A binder for the UPF0102 protein L615_004000000090, from Actinomycetes, faces a chemically mixed site. Along one helix and its neighbouring loops, small alanines lie beside an isoleucine, a tyrosine and several arginines, so nonpolar surface must be covered close to charges that prefer water or a polar partner.

The target sequence is: MTTTAQARKAIGAYGEGRAARHLVELGMTVLERNWRCAEGEVDIVARDGTTLVVCEVKTRTSLVAGTPHEAVTDEKLERLKRLGERWAAEHDVTPDGIRVDLVAVMLRRRGAPTLEHVAGLL

The starting design, a minibinder of 65 residues that meets the site with two helices, is: PPTRRELLIEIGEELTVVAKSLLADYKKNGGDEQLKASRAEEFSKLGKAMAAWSKSMVELIKEEQ

Computed backbone of the complex, before any changes:
């Protein structure tokens, strides 16, 4: 396994963990992480009261030059919501609604990591 | 495009940031039961990445001789 691949796993794991801790600090319950099915993968499934939250986590470092910025397209948002519906059905959960959130974690050479949370993208 | 040397230096710097951030987070919230498994996994993956990085740095130094 390459050094680059291991580093990306560590960076990603930190970002997802930071995001999960943020959601818990807001009073949510984390139900699942890195859930996979035939239609795709969800980074975090959480519960906010009676709402099911599907959270996409993006982790960036300011040290990676030339890496394209990935936008979350409308198509990806719709897929994430469908994956949330599938998760709920498979776990016999009937939420009052399903919400899609984005958490962006930025690692910086100087200063603490920054976190941006956009709730209710879909 | 970065050379292998430049890439390994960058990776080392990124891993240093992760290590500092994990430690700071642990100092702040180390007793929270909900966070234990997540932090343990993060430290474990950091450890694997640092080992791979250190090995690559040794190889780079030997090749430069």

All structures and changes in binding described here are computed predictions, and none has been confirmed by measurement. Each mutant is made from, and compared with, the current lead, initially the starting design.

The first mutation is L to H at position 35, where the binder's leucine rests against target R21. The predicted consequence for complex formation is essentially nil, and leucine stays. Histidine keeps that contact and also reaches target V24, apparently an adequate substitute.

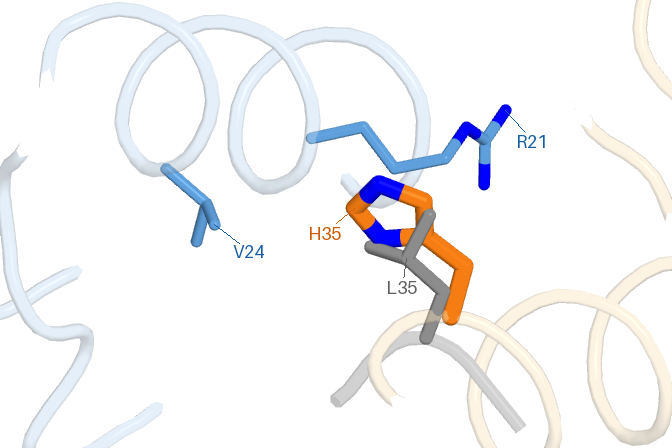
L to H at position 35, with the old side chain gray, the new one orange, and target R21 and V24 blue. Each close-up shows one of several predicted models, with close polar atoms joined by dashes; a bond that most other predictions lack is treated as absent in the text.

A to S at position 49 alters a second-helix alanine lying against target Q6. By prediction, this mutant may well bind far less tightly than the current lead. Serine hydrogen bonds to the backbone of target Q6, A7 and A10, but binder A52 and S56 lose their hydrogen bonds to target T3. Accommodating even a hydroxyl here probably shifts the helix.

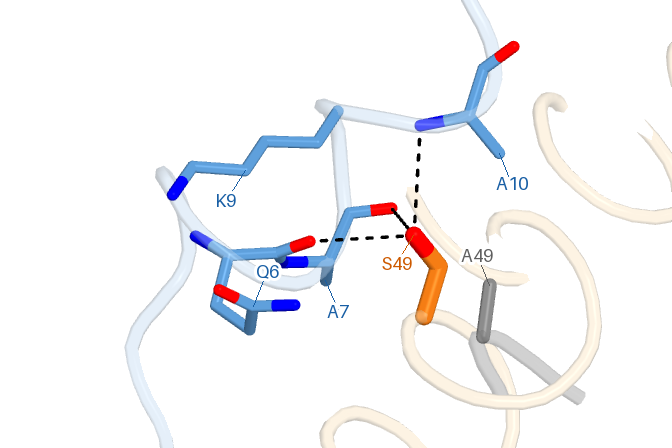
A to S at position 49, beside target Q6, A7, K9 and A10.

V to E at position 18 comes with A to G at position 49; the valine contacts target I11 and Y14, the alanine target Q6. Together they appear to disfavor modelled binding strongly. No reliable pose emerges, though burying a charge and loosening a helix with glycine are both plausible costs.

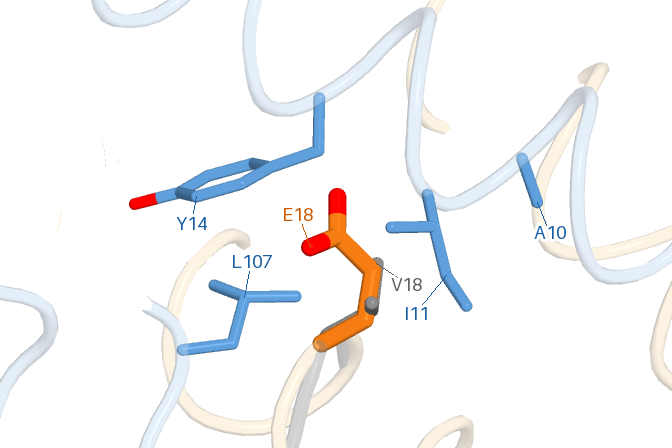
V to E at position 18, laid onto the earlier design's pose, with target A10, I11, Y14 and L107.

S to D at position 21 replaces a first-helix serine touching target Y14 and P113. The computed consequence is a gain, and this mutant becomes the current lead. Aspartate keeps both contacts and adds a hydrogen bond to that tyrosine, which may explain the benefit, while binder L35 gains contact with target V24.

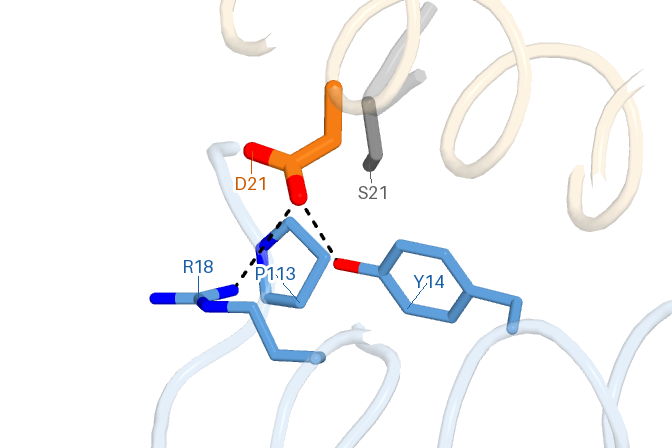
S to D at position 21, with target Y14, R18 and P113.

L to K at position 35 changes a leucine now seated against target A20, R21 and V24. The mutant is expected to bind far less tightly than the current lead. Lysine retains only the arginine contact and puts like charges together, a likely repulsion that the mostly neutral histidine avoids.

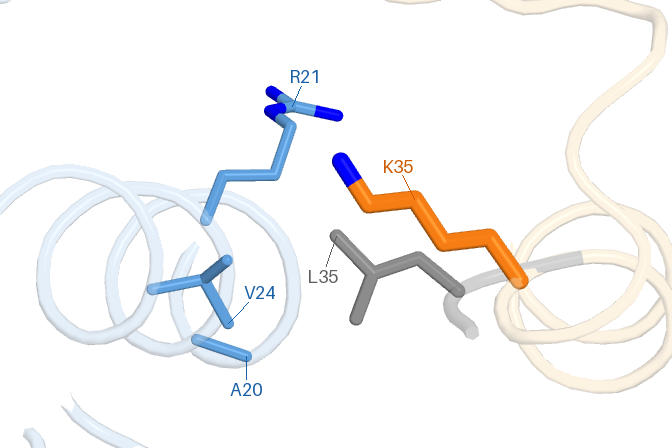
L to K at position 35, facing target A20, R21 and V24.

E to D at position 10 shortens a first-helix glutamate that only grazes target S62 and R109. On its own it appears neutral in the model and is not kept. Aspartate forms a salt bridge with target R109, perhaps too exposed to water to add much.

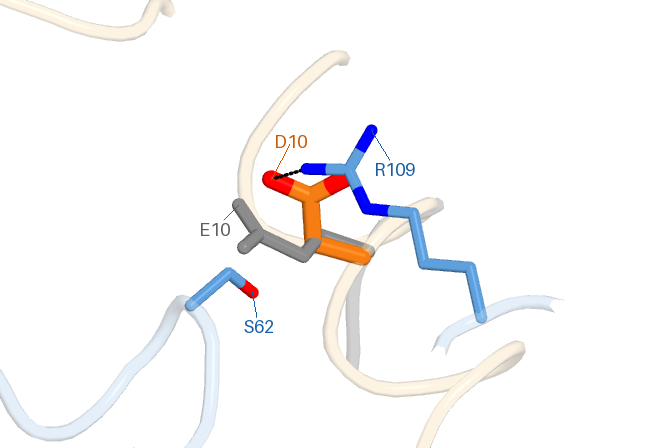
E to D at position 10, near target S62 and R109.

K to A at position 45 trims a second-helix lysine resting on target A10. The prediction for complex formation shows little difference, so lysine remains. Alanine makes the same contact and binder E42 gains one with target G17, suggesting that the lysine's charged tip is dispensable.

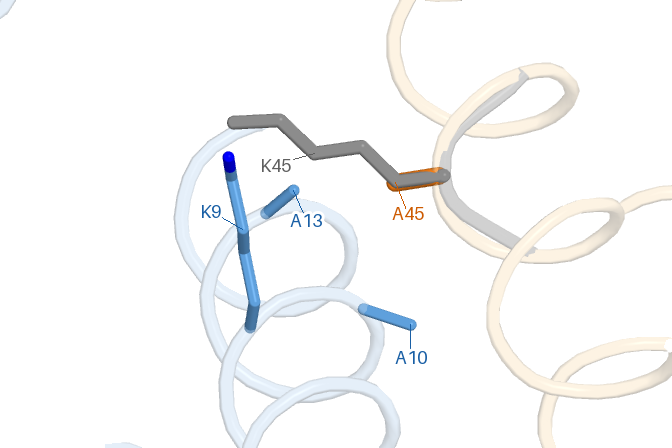
K to A at position 45, opposite target K9, A10 and A13.

E to W at position 42 replaces a second-helix glutamate that lies against target A13 and Y14 and forms a salt bridge with target R21. As modelled, this mutant may well bind much more weakly than the current lead. Tryptophan keeps the packing without the bridge, and contacts along the binder's first helix rearrange. Both lost charge and added bulk could contribute.

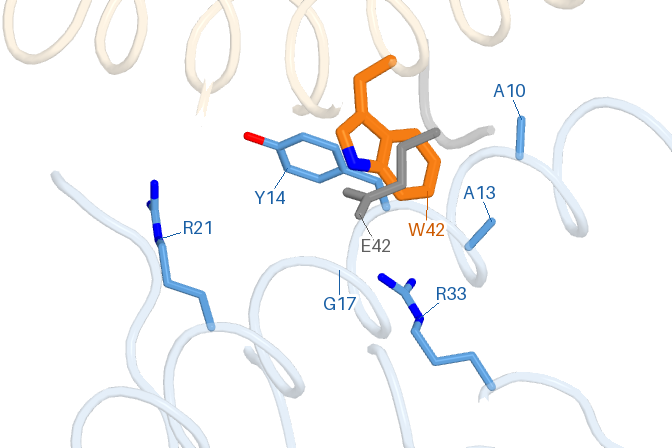
E to W at position 42, among target A13, Y14, G17 and R21.

I to F at position 11 is paired with D to L at position 25, both in the first helix. The isoleucine touches target T3 and A7, and the aspartate forms a salt bridge with target R21. The pair is predicted to disfavor binding strongly. Phenylalanine meets target T4, A7 and L63, while leucine lies against target R18 and R21 without offsetting their charge. The missing bridge is a plausible cause, but the two effects cannot be separated.

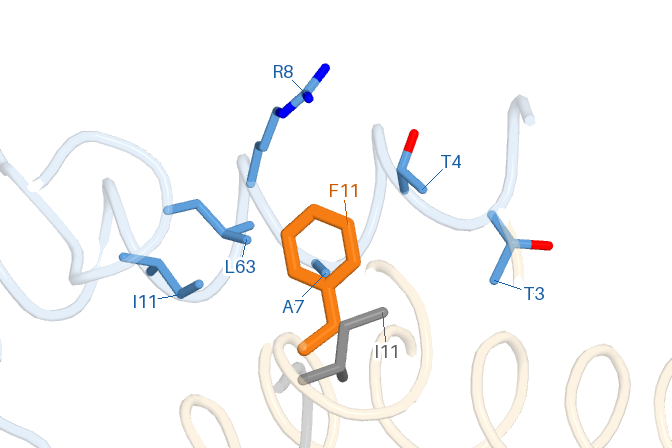
I to F at position 11, with target T3, T4, A7 and L63.

L to R at position 15 alters a first-helix leucine that covers target A7. The computed consequence is a large loss. The mutant cannot be placed with confidence, perhaps because a long, charged side chain fits poorly against a methyl group.

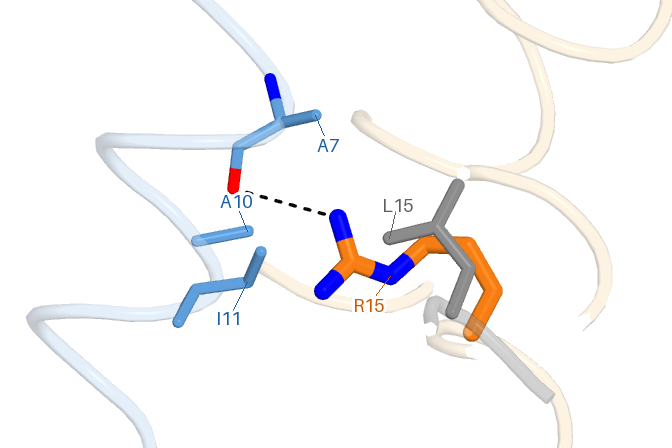
L to R at position 15, with target A7, A10 and I11.

Q to R at position 34 accompanies K to R at position 48 in the second helix; the glutamine contacts target V24 and the lysine brushes target Q6. This mutant is expected to bind about as tightly as the current lead, which stands. Each arginine only skims the same neighbour, so both probably face mostly solvent.

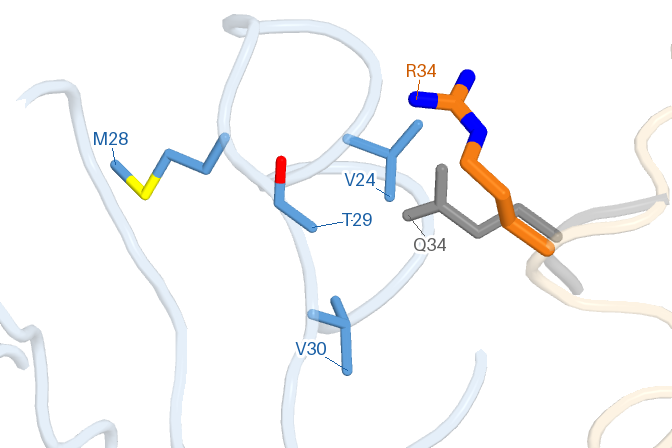
Q to R at position 34, near target V24, M28, T29 and V30.

L to H at position 15 is combined with E to A at position 42, changing the leucine over target A7 and the glutamate that engages target A13, Y14 and R21. Together they appear to weaken predicted binding greatly. Histidine still touches target A7, but alanine gives up the salt bridge and most of the packing. Either that loss or the polarity of histidine could be responsible.

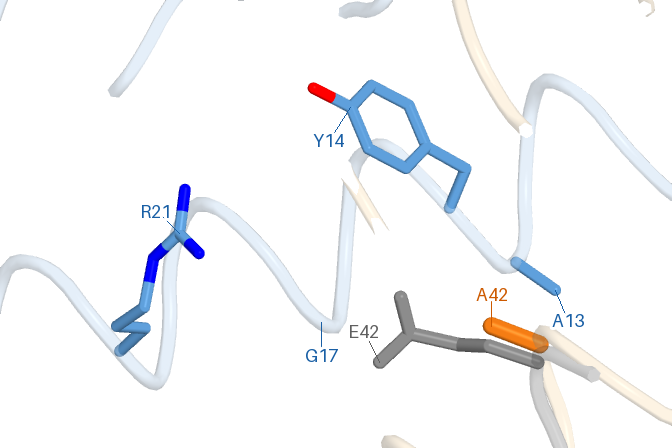
E to A at position 42, with target A13, Y14, G17 and R21.

R to F at position 39 replaces a second-helix arginine that scarcely reaches target R21. The predicted result for complex formation is a gain, making this the current lead. Phenylalanine settles against the target arginine, probably exchanging repulsion for a favorable contact between ring and cation. The hydrogen bond to target Y14 also passes from binder D21 to D25.

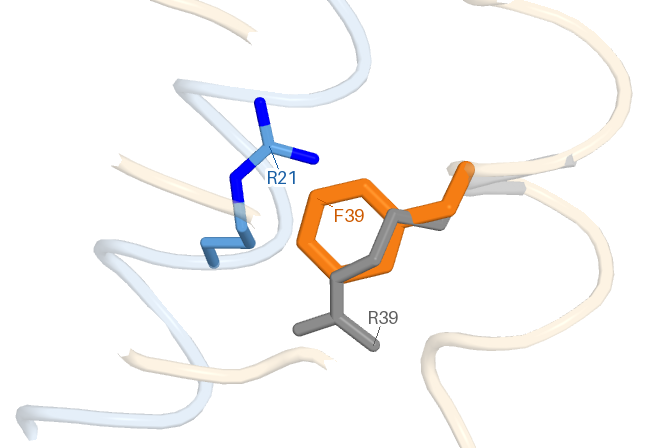
R to F at position 39, beside target R21.

L to V at position 8 shortens a first-helix leucine in marginal contact with target T3. By computation, the mutant may well bind as tightly as the current lead, and it is not adopted. Valine makes no lasting target contact, consistent with a peripheral position.

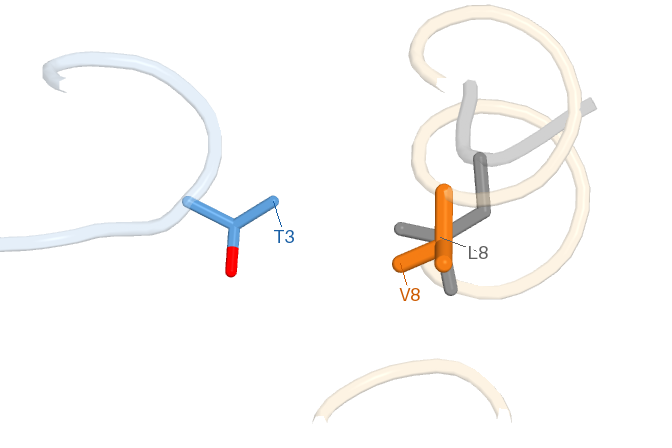
L to V at position 8, near target T3.

F to Y at position 39 adds a hydroxyl to the ring lying on target R21. On its own it appears to disfavor modelled binding, so phenylalanine stays. Tyrosine hydrogen bonds to that arginine, but binder D25 loses its hold on target Y14 and binder K28 its salt bridge with target E25. The new bond seemingly fails to repay these losses.

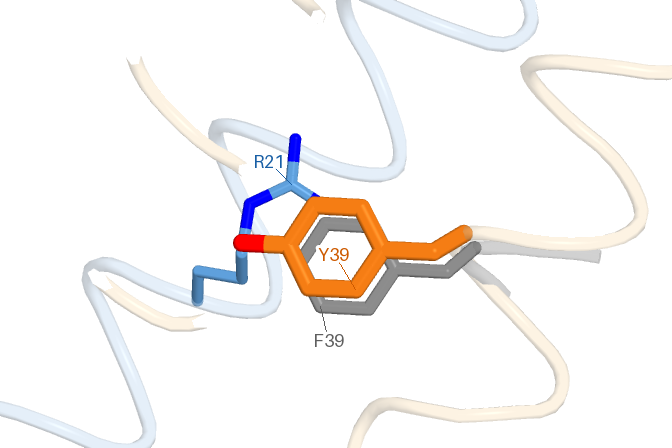
F to Y at position 39, beside target R21.

E to D at position 13 comes with L to Y at position 15; the glutamate forms a salt bridge with target R109, and the leucine covers target A7. The predicted consequence is a large loss. Aspartate has no stable target contact, while tyrosine remains on the alanine and nearby contacts shift. Insufficient reach, excess bulk or both may be at work.

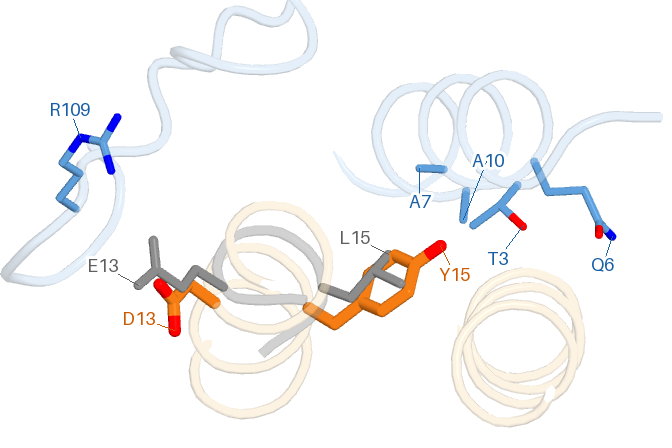
E to D at position 13 and L to Y at position 15, with target Q6, A7, A10 and R109.

N to F at position 29 is paired with L to H at position 35, one in each helix, where both old residues touch target R21. The mutant is predicted to bind more tightly than the current lead and replaces it. Both new rings keep that contact, with phenylalanine adding target E25 and histidine target V24, so broader coverage may explain the gain. The earlier neutral result for histidine points toward phenylalanine, but it comes from a different background.

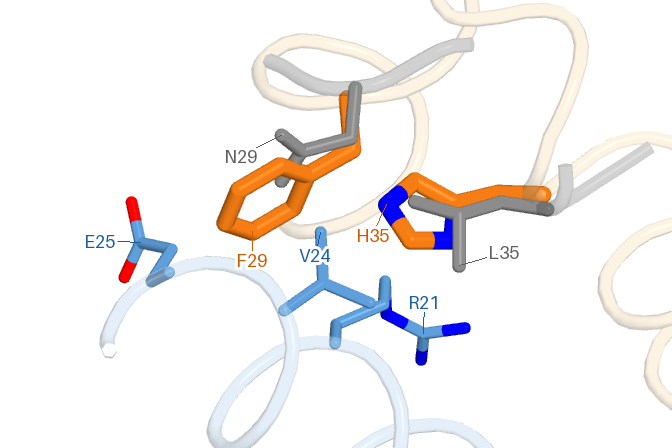
N to F at position 29 and L to H at position 35, with target R21, V24 and E25.

This last mutant, carrying D21, F29, H35 and F39, is the best overall. Its interface is modelled with confidence, and its predicted binding is far better than that of the starting design.

Its sequence is: PPTRRELLIEIGEELTVVAKDLLADYKKFGGDEQHKASFAEEFSKLGKAMAAWSKSMVELIKEEQ

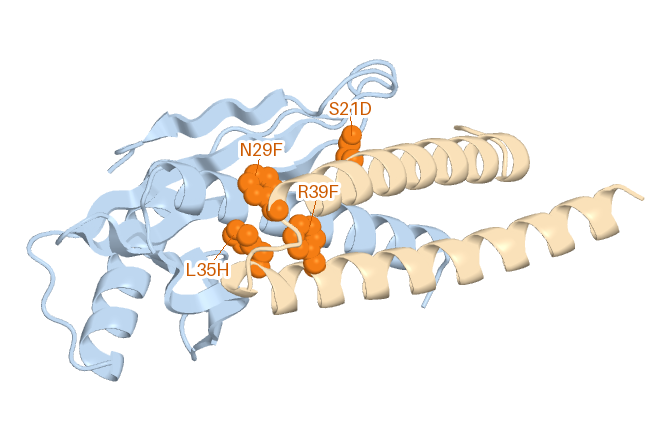
The final complex, with the target pale blue, the binder pale orange, and side chains that differ from the start as orange spheres.

The predictions favor a binder that surrounds target R21 with acids and rings: carboxylates at binder positions 25 and 42, phenylalanine in preference to arginine or tyrosine at 39, and phenylalanine at 29 together with histidine at 35. Beside target Y14, they prefer aspartate to serine at binder position 21.

Along target Q6 to Y14, they favor a close, nonpolar fit, with alanine at binder position 49 and leucine at 15. Retaining binder I11 and V18, and E13 for its reach to target R109, also seems prudent, although the evidence for these, as for D25, comes from paired mutations. Binder positions 8, 10, 34, 45 and 48 tolerate the substitutions tried. The changes to avoid, by prediction, are positive charge next to target R21, loss of the acids that pair with it, and polar or oversized side chains against the target's alanines, even where they offer a new hydrogen bond.